The target was an HPt (histidine-containing phosphotransfer) domain-containing protein from Phyllobacteriaceae.

Target sequence: MAIEFTNAVNPQLKPEASENALPPIDLEHLARQTMGDPDLRREVLGMFLDQLTSTRAALAVEHGESRGRIAHTLRGAAAGIGAFAVSECAANVERSPDDPALVERLISLIDEVRAFTQAEIAVSDR

Starting nanobody, numbered sequentially along the chain: QVQLVESGGGLVQAGDSLRLSCAASGRTSNIKTAGWFRQALGKEREFVAVILLMFGLTYYTDSVKGRFTISRDNAKNTVYLQMNSLKPEDTAVYYCARSTSGLIRKLVPPDEYDYWGQGTQVTVSS

All structures and effects on binding described here were computational predictions, and none was measured.

## Step 1: positions 103 and 105

For Leu103Gln with Arg105Leu, the computed result was much weaker binding than for the starting design, the first baseline. In the binder's CDR3 loop, Leu103 had rested against target Asp39 and Glu43, while Arg105 had touched Met47 and formed salt bridges with Glu43 and Asp50. The variant could not be placed reliably, perhaps because it gave up both nonpolar packing and charge pairing.

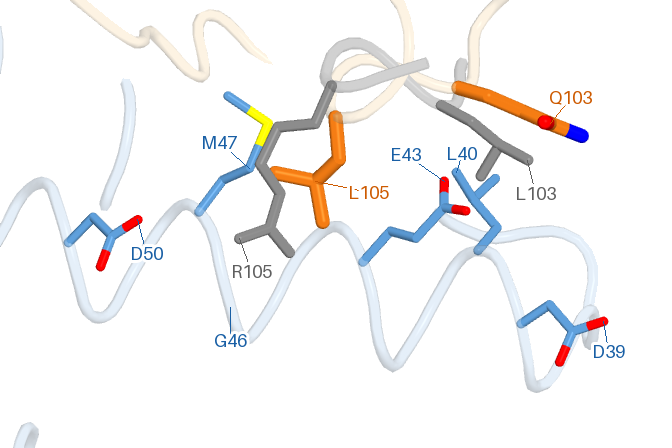
Arg105Leu and Leu103Gln near target Asp39, Glu43, Met47 and Asp50, with old side chains gray, new ones orange and target residues blue. Each close-up shows one of several predicted models, with close polar atoms joined by dashes; the description keeps to bonds found in a majority of the models.

## Step 2: positions 32, 58 and 104

The replacements Lys32Asp, Thr58Leu and Ile104Arg reduced predicted affinity. Lys32 in CDR1 and Thr58 in CDR2 had only grazed target Met35 and Met47, respectively. Ile104 had lain against Met47 and hydrogen-bonded through its backbone to Glu43. No dependable pose emerged, and the loss could not be assigned to one replacement.

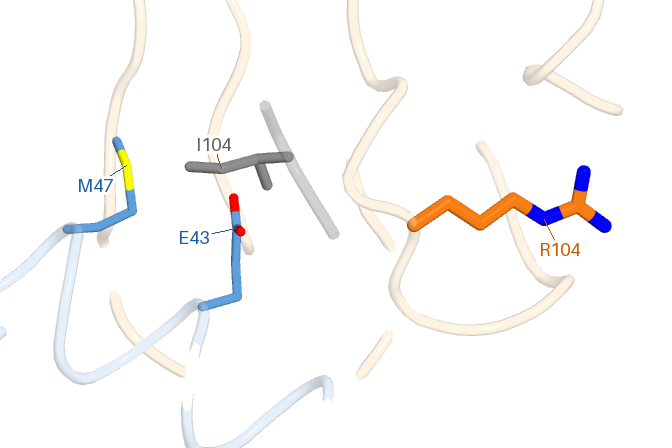
Ile104Arg, laid onto the earlier pose, beside target Glu43 and Met47.

## Step 3: positions 105 and 108

With Arg105Ser and Val108Pro on the binder, modelled binding fell below the baseline. Serine could not reproduce the arginine's salt bridges to target Glu43 and Asp50. Val108 had made no steady contact, but proline may have constrained CDR3. The variant's placement was too uncertain to test either explanation.

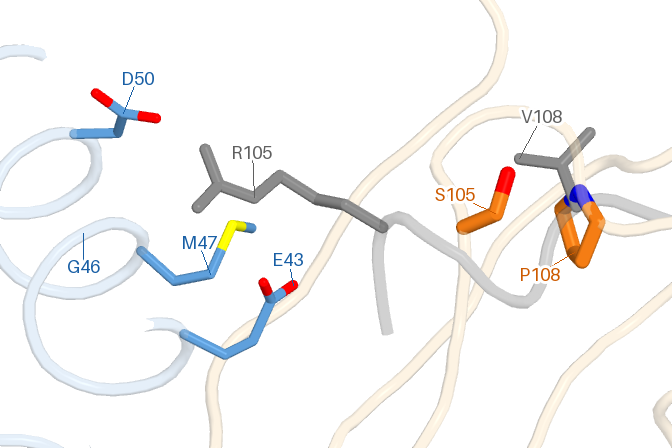
Arg105Ser and Val108Pro, laid onto the earlier pose, with target Glu43, Met47 and Asp50.

## Step 4: positions 55, 102 and 104

Introduced together, Phe55Tyr, Gly102Ser and Ile104Val were a large setback for predicted binding. Phe55 in CDR2 had sat against target Gln33, Val44, Gly80 and Ile81, a mostly nonpolar patch that might accommodate a hydroxyl poorly. Gly102 had skimmed Leu40 and Glu43, and valine shortened the side chain facing Met47. No convincing complex was obtained.

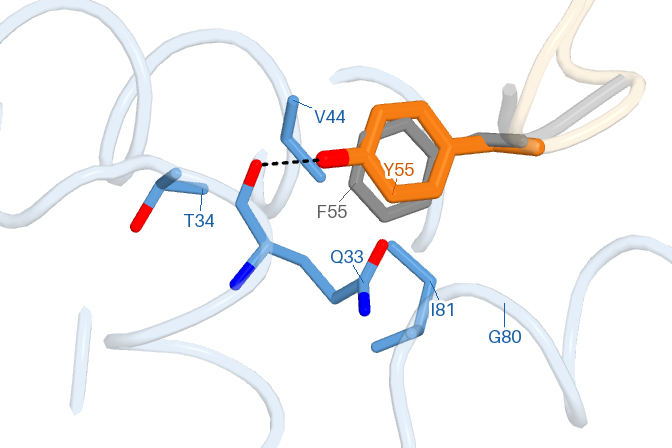
Phe55Tyr among target Gln33, Thr34, Val44, Gly80 and Ile81.

## Step 5: positions 31, 57 and 104

Much tighter binding was computed for Ile31Leu, Leu57Tyr and Ile104Met, and this design became the baseline. Leu57 in CDR2 had made only nonpolar contacts, with target Val44, Met47 and Phe48. Tyr57 lay against Met47 and Ala77 and hydrogen-bonded to Gln51 and the Phe48 backbone. A ring ending in a polar group plausibly suited this site, although its contribution was not isolated.

Position 31 still made no steady contact, and Met104 kept the Met47 contact without the backbone bond to Glu43. Elsewhere, binder Lys32 gained contact with target Met35, and Phe55 with target Leu30, while Arg105 lost its packing and its backbone bond.

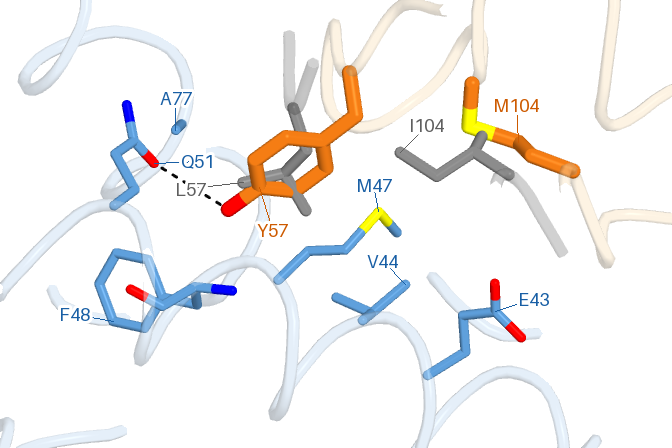
Leu57Tyr and Ile104Met with target Glu43, Met47, Phe48, Gln51 and Ala77.

## Step 6: positions 32, 54 and 104

The replacements Lys32Leu, Met54Ala and Met104Ile enhanced predicted affinity and were carried forward. Lys32 had touched target Met35 and Leu40; leucine retained only Met35, offering it an uncharged, nonpolar partner. Ala54, like the methionine before it, merely brushed the surface near Gln33 and Gly80, and Ile104 had less contact with Met47 than Met104 had. Contact with target Leu40 passed from binder Leu52 to Leu103. These small shifts did not clearly explain the gain.

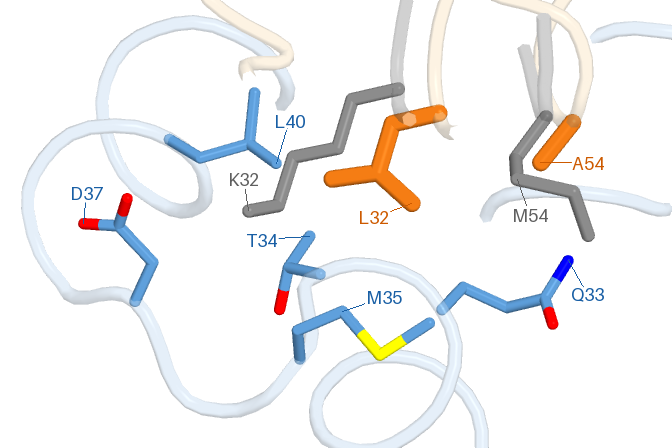
Lys32Leu and Met54Ala near target Gln33, Thr34, Met35 and Leu40.

## Step 7: positions 32, 55 and 57

Leu32Gly, Phe55Leu and Tyr57Phe on the binder took modelled binding far below the baseline. Glycine removed the side chain that met target Met35, leucine replaced the ring lying among Leu30, Val44 and Ile81, and phenylalanine lacked the hydroxyl needed to bond with Gln51. Any of these could have contributed, and the pose was unresolved.

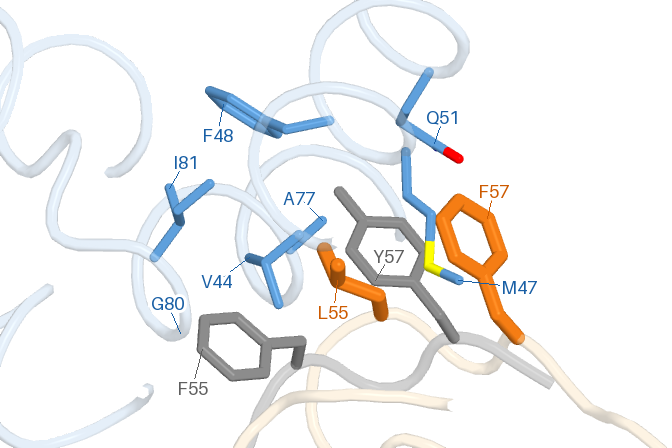
Phe55Leu and Tyr57Phe with target Val44, Met47, Gln51, Gly80 and Ile81.

## Step 8: positions 30, 55 and 57

Asn30Leu, combined with Phe55Leu and Tyr57Phe, was a major setback for expected binding. Binder Asn30 in CDR1 had only glancing contact with target Met35. The variant again lacked a trustworthy pose, although Leu32 was now intact. This pointed to the shared CDR2 replacements, without separating the loss of the ring at 55 from that of the hydroxyl at 57.

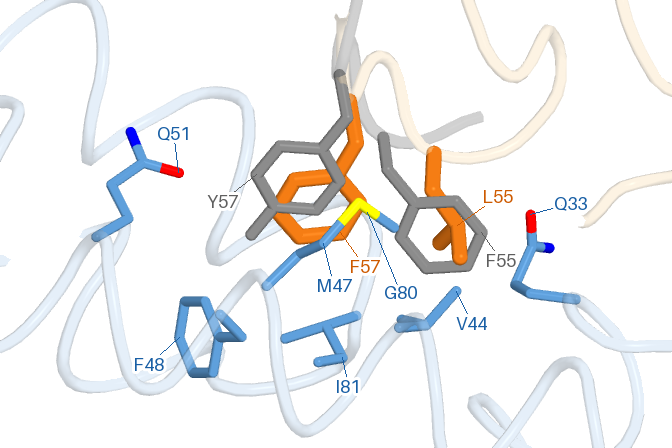
Phe55Leu and Tyr57Phe near target Gln33, Val44, Phe48, Gln51 and Ile81.

## Step 9: positions 32, 54 and 57

The computed outcome for Leu32Met, Ala54Gln and Tyr57Trp was much weaker binding. Met32 kept the contact with target Met35, and Gln54 stayed peripheral. Trp57 preserved contacts with Met47 and Ala77 and a hydrogen bond to Gln51, and also reached Val44, Phe48 and Ile81. However, binder Phe55 lost contact with target Leu30. The larger ring may have crowded its neighbour; in any case, broader contact did not bring a better prediction.

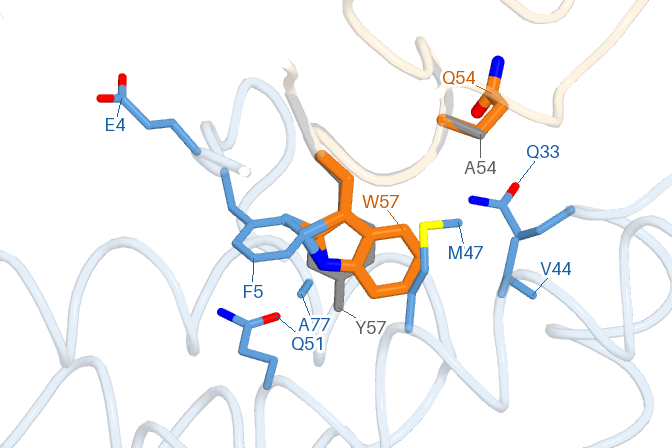
Tyr57Trp and Ala54Gln, with the old binder laid onto the new pose, near target Gln33, Val44, Met47, Gln51 and Ala77.

## Step 10: positions 55, 102 and 103

The replacements Phe55Arg, Gly102Ala and Leu103Phe sharply reduced predicted affinity. Arginine brought a charge to the position facing target Leu30, Val44 and Ile81, where burying it would probably be costly. The other two added bulk near Leu40, which Gly102 had grazed and Leu103 had contacted along with Glu43. No reliable arrangement was found.

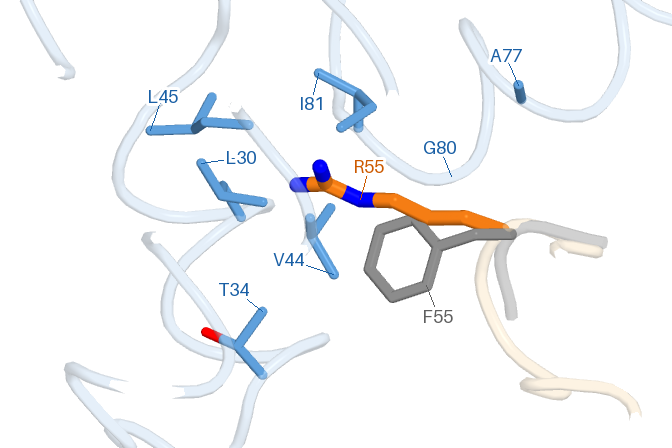
Phe55Arg, laid onto the earlier pose, among target Leu30, Thr34, Val44 and Ile81.

## Step 11: positions 32, 57 and 105

With Leu32Lys, Tyr57Leu and Arg105Met, modelled binding dropped far below the baseline, and the binder's position was uncertain. The first two restored starting residues, returning a charge beside target Met35 and removing the hydrogen bond to Gln51. Arg105 by now scarcely reached Glu43, so the reversions seemed the likelier cause.

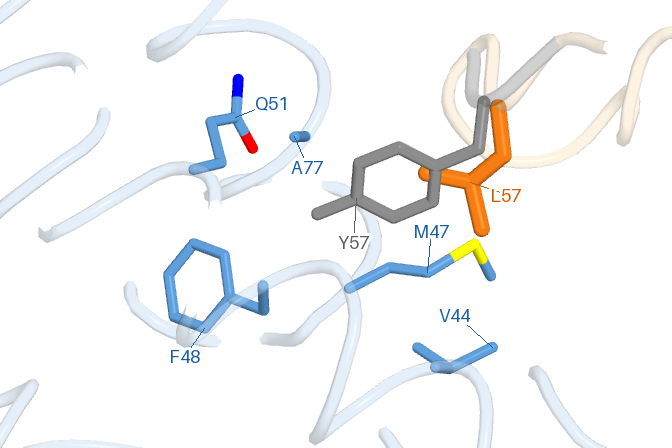
Tyr57Leu, laid onto the earlier pose, with target Met47, Phe48, Gln51 and Ala77.

## Step 12: positions 55, 57 and 104

Introduced into the baseline, Phe55Lys, Tyr57Gly and Ile104Pro were a severe setback for predicted binding. Both CDR2 rings disappeared, leaving a charge to face the target's Val44 patch and no side chain to meet Met47 or Gln51. Proline may also have distorted CDR3, where Ile104 had lightly touched Met47. The variant had no well-defined pose.

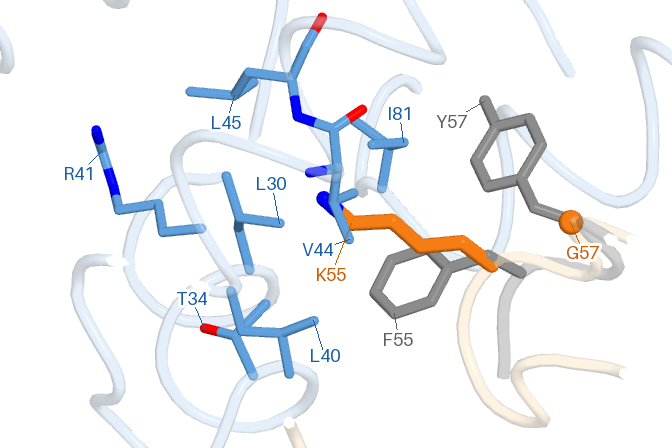
Phe55Lys and Tyr57Gly, laid onto the earlier pose, near target Leu30, Thr34, Val44 and Ile81.

## Step 13: positions 30 and 104

For Asn30Met with Ile104Lys, tighter binding was computed, and the pair entered the baseline. Binder Met30, like the asparagine, only brushed target Met35. Position 104 exchanged its faint Met47 contact for a backbone hydrogen bond to Glu43, while Leu103 shifted from Glu43 to Asp39. Lysine's charge may have suited this acidic stretch, but no salt bridge was seen, and arginine here had been part of a losing combination in step 2.

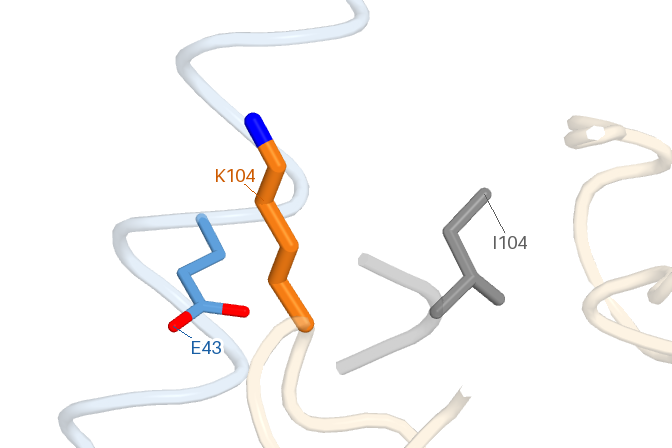
Ile104Lys beside target Glu43, with the old binder laid onto the new pose.

## Step 14: positions 54, 55 and 104

The replacements Ala54Gly, Phe55Ile and Lys104Ile greatly reduced predicted affinity. The binder adopted a different pose, in which Gly54 made a backbone hydrogen bond to target Gln51 and Ile55 met Val44 and Ala77. Ile104, no longer bonded to Glu43, occupied Phe55's former site on Gln33, Val44, Gly80 and Ile81. This suggested that the phenylalanine had helped fix the binder's orientation.

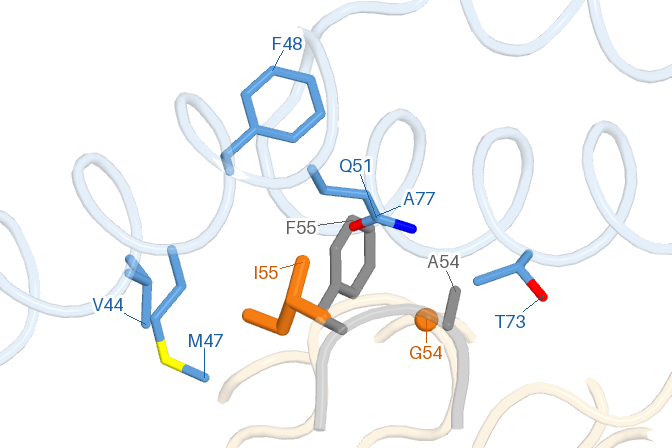
Phe55Ile and Ala54Gly, with the old binder laid onto the new pose, near target Val44, Gln51 and Ala77.

## Step 15: positions 32, 102 and 103

Leu32Phe, Gly102Val and Leu103Phe on the binder left modelled binding far below the baseline. All three enlarged residues at the interface: Leu32 against target Met35, Gly102 near Leu40 and Glu43, and Leu103 against Asp39 and Leu40. Crowding was a plausible cause, as in step 10, though no credible pose was available to confirm it.

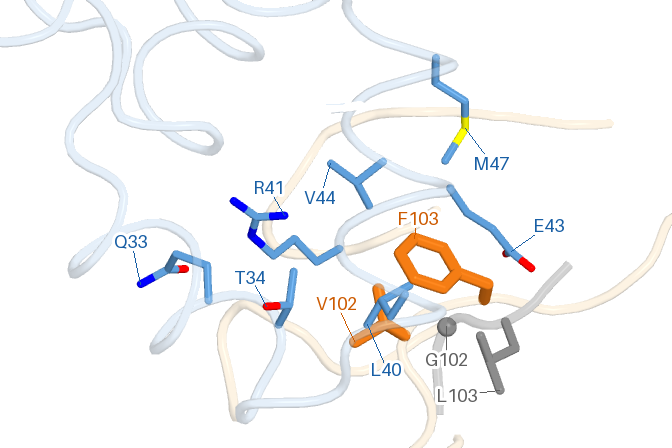
Leu103Phe and Gly102Val, laid onto the earlier pose, by target Leu40, Glu43 and Val44.

## Step 16: positions 52, 55 and 104

Together, Leu52Ile, Phe55Leu and Lys104Asp were a large setback for expected binding, with no settled placement. Isoleucine changed the branching of a CDR2 side chain resting on target Met47, and position 55 again lost its ring. Aspartate also put a negative charge near Glu43, which may have repelled it.

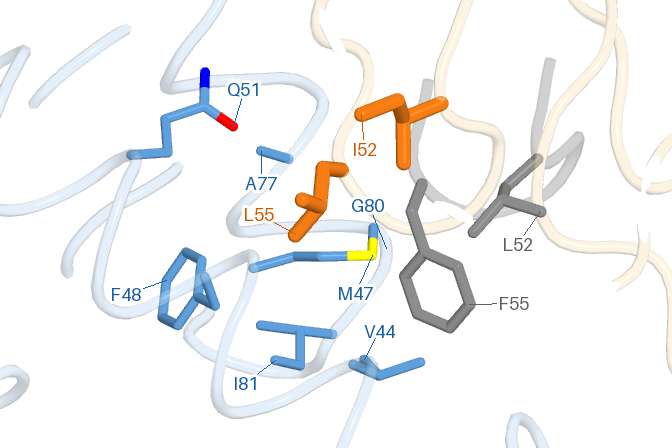
Phe55Leu and Leu52Ile with target Val44, Met47, Gly80 and Ile81.

## Step 17: positions 52, 57 and 103

Much weaker binding was computed for Leu52Tyr, Tyr57Arg and Leu103His. Leu52 and Tyr57 had both lain against target Met47, which might tolerate neither extra bulk nor a charge. Histidine made the contact with Asp39 and Leu40 more polar. The complex could not be modelled with confidence, so these explanations remained tentative.

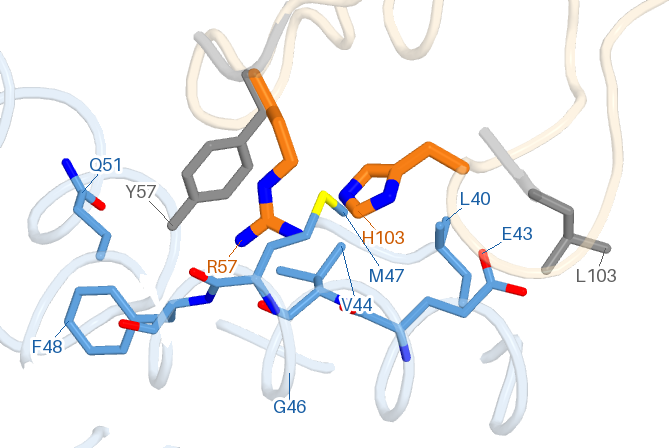
Tyr57Arg and Leu103His, laid onto the earlier pose, near target Leu40, Glu43, Met47 and Gln51.

## Step 18: positions 54 and 57

The replacements Ala54Val and Tyr57Asn strongly reduced predicted affinity and left the pose in doubt. Valine added bulk where Ala54 had skimmed target Gln33, Gly76 and Gly80. Asparagine could form hydrogen bonds, but was probably too short to cover Met47 and Ala77 while reaching Gln51 and the Phe48 backbone.

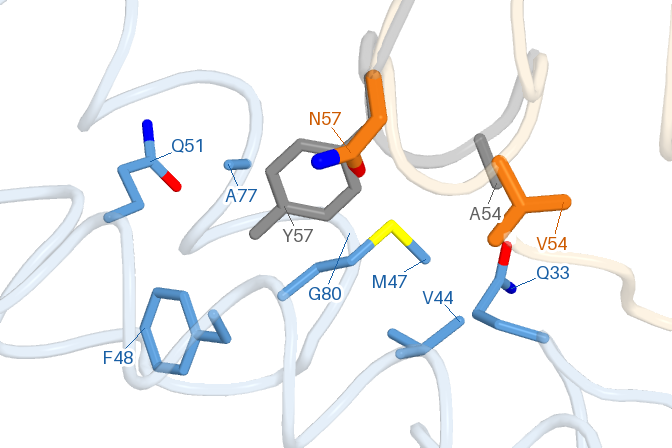
Tyr57Asn and Ala54Val, laid onto the earlier pose, with target Gln33, Met47, Gln51 and Gly80.

## The resulting design

The best design came from step 13 and differed from the start by Asn30Met, Ile31Leu, Lys32Leu, Met54Ala, Leu57Tyr and Ile104Lys. Its interface was modelled with confidence, and its predicted binding was far stronger.

Final sequence: QVQLVESGGGLVQAGDSLRLSCAASGRTSMLLTAGWFRQALGKEREFVAVILLAFGYTYYTDSVKGRFTISRDNAKNTVYLQMNSLKPEDTAVYYCARSTSGLKRKLVPPDEYDYWGQGTQVTVSS

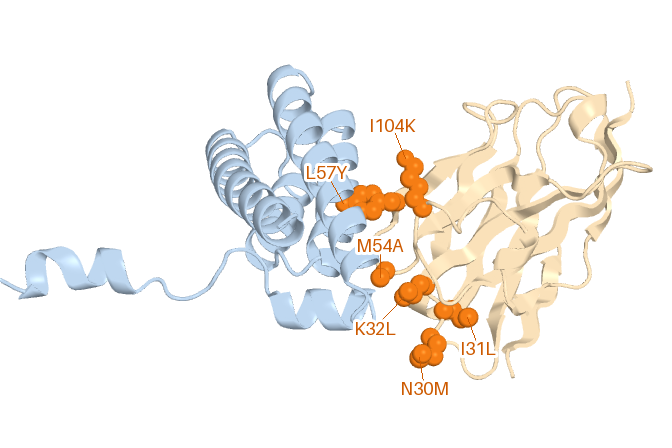
The final complex, with the target pale blue, the binder pale orange and side chains differing from the start as orange spheres.

The predictions favored an interface built on two CDR2 rings: Phe55 against target Leu30, Gln33, Val44, Gly80 and Ile81, and Tyr57 against Met47 and Ala77, with hydrogen bonds to Gln51 and the Phe48 backbone. Around them, they favored leucines at binder positions 32, 52 and 103, meeting target Met35, Met47 and the Asp39–Leu40 pair, respectively. The best design also had a small alanine at 54, glycine at 102 and lysine at 104, whose backbone bonded to Glu43.

Combinations that replaced Phe55 or Tyr57, enlarged positions 102 or 103, removed Arg105 or introduced aspartate all fared worse. Because replacements were never tested singly, these preferences were inferences, but they argued for keeping both rings and avoiding charge or excess bulk against the target's nonpolar surface.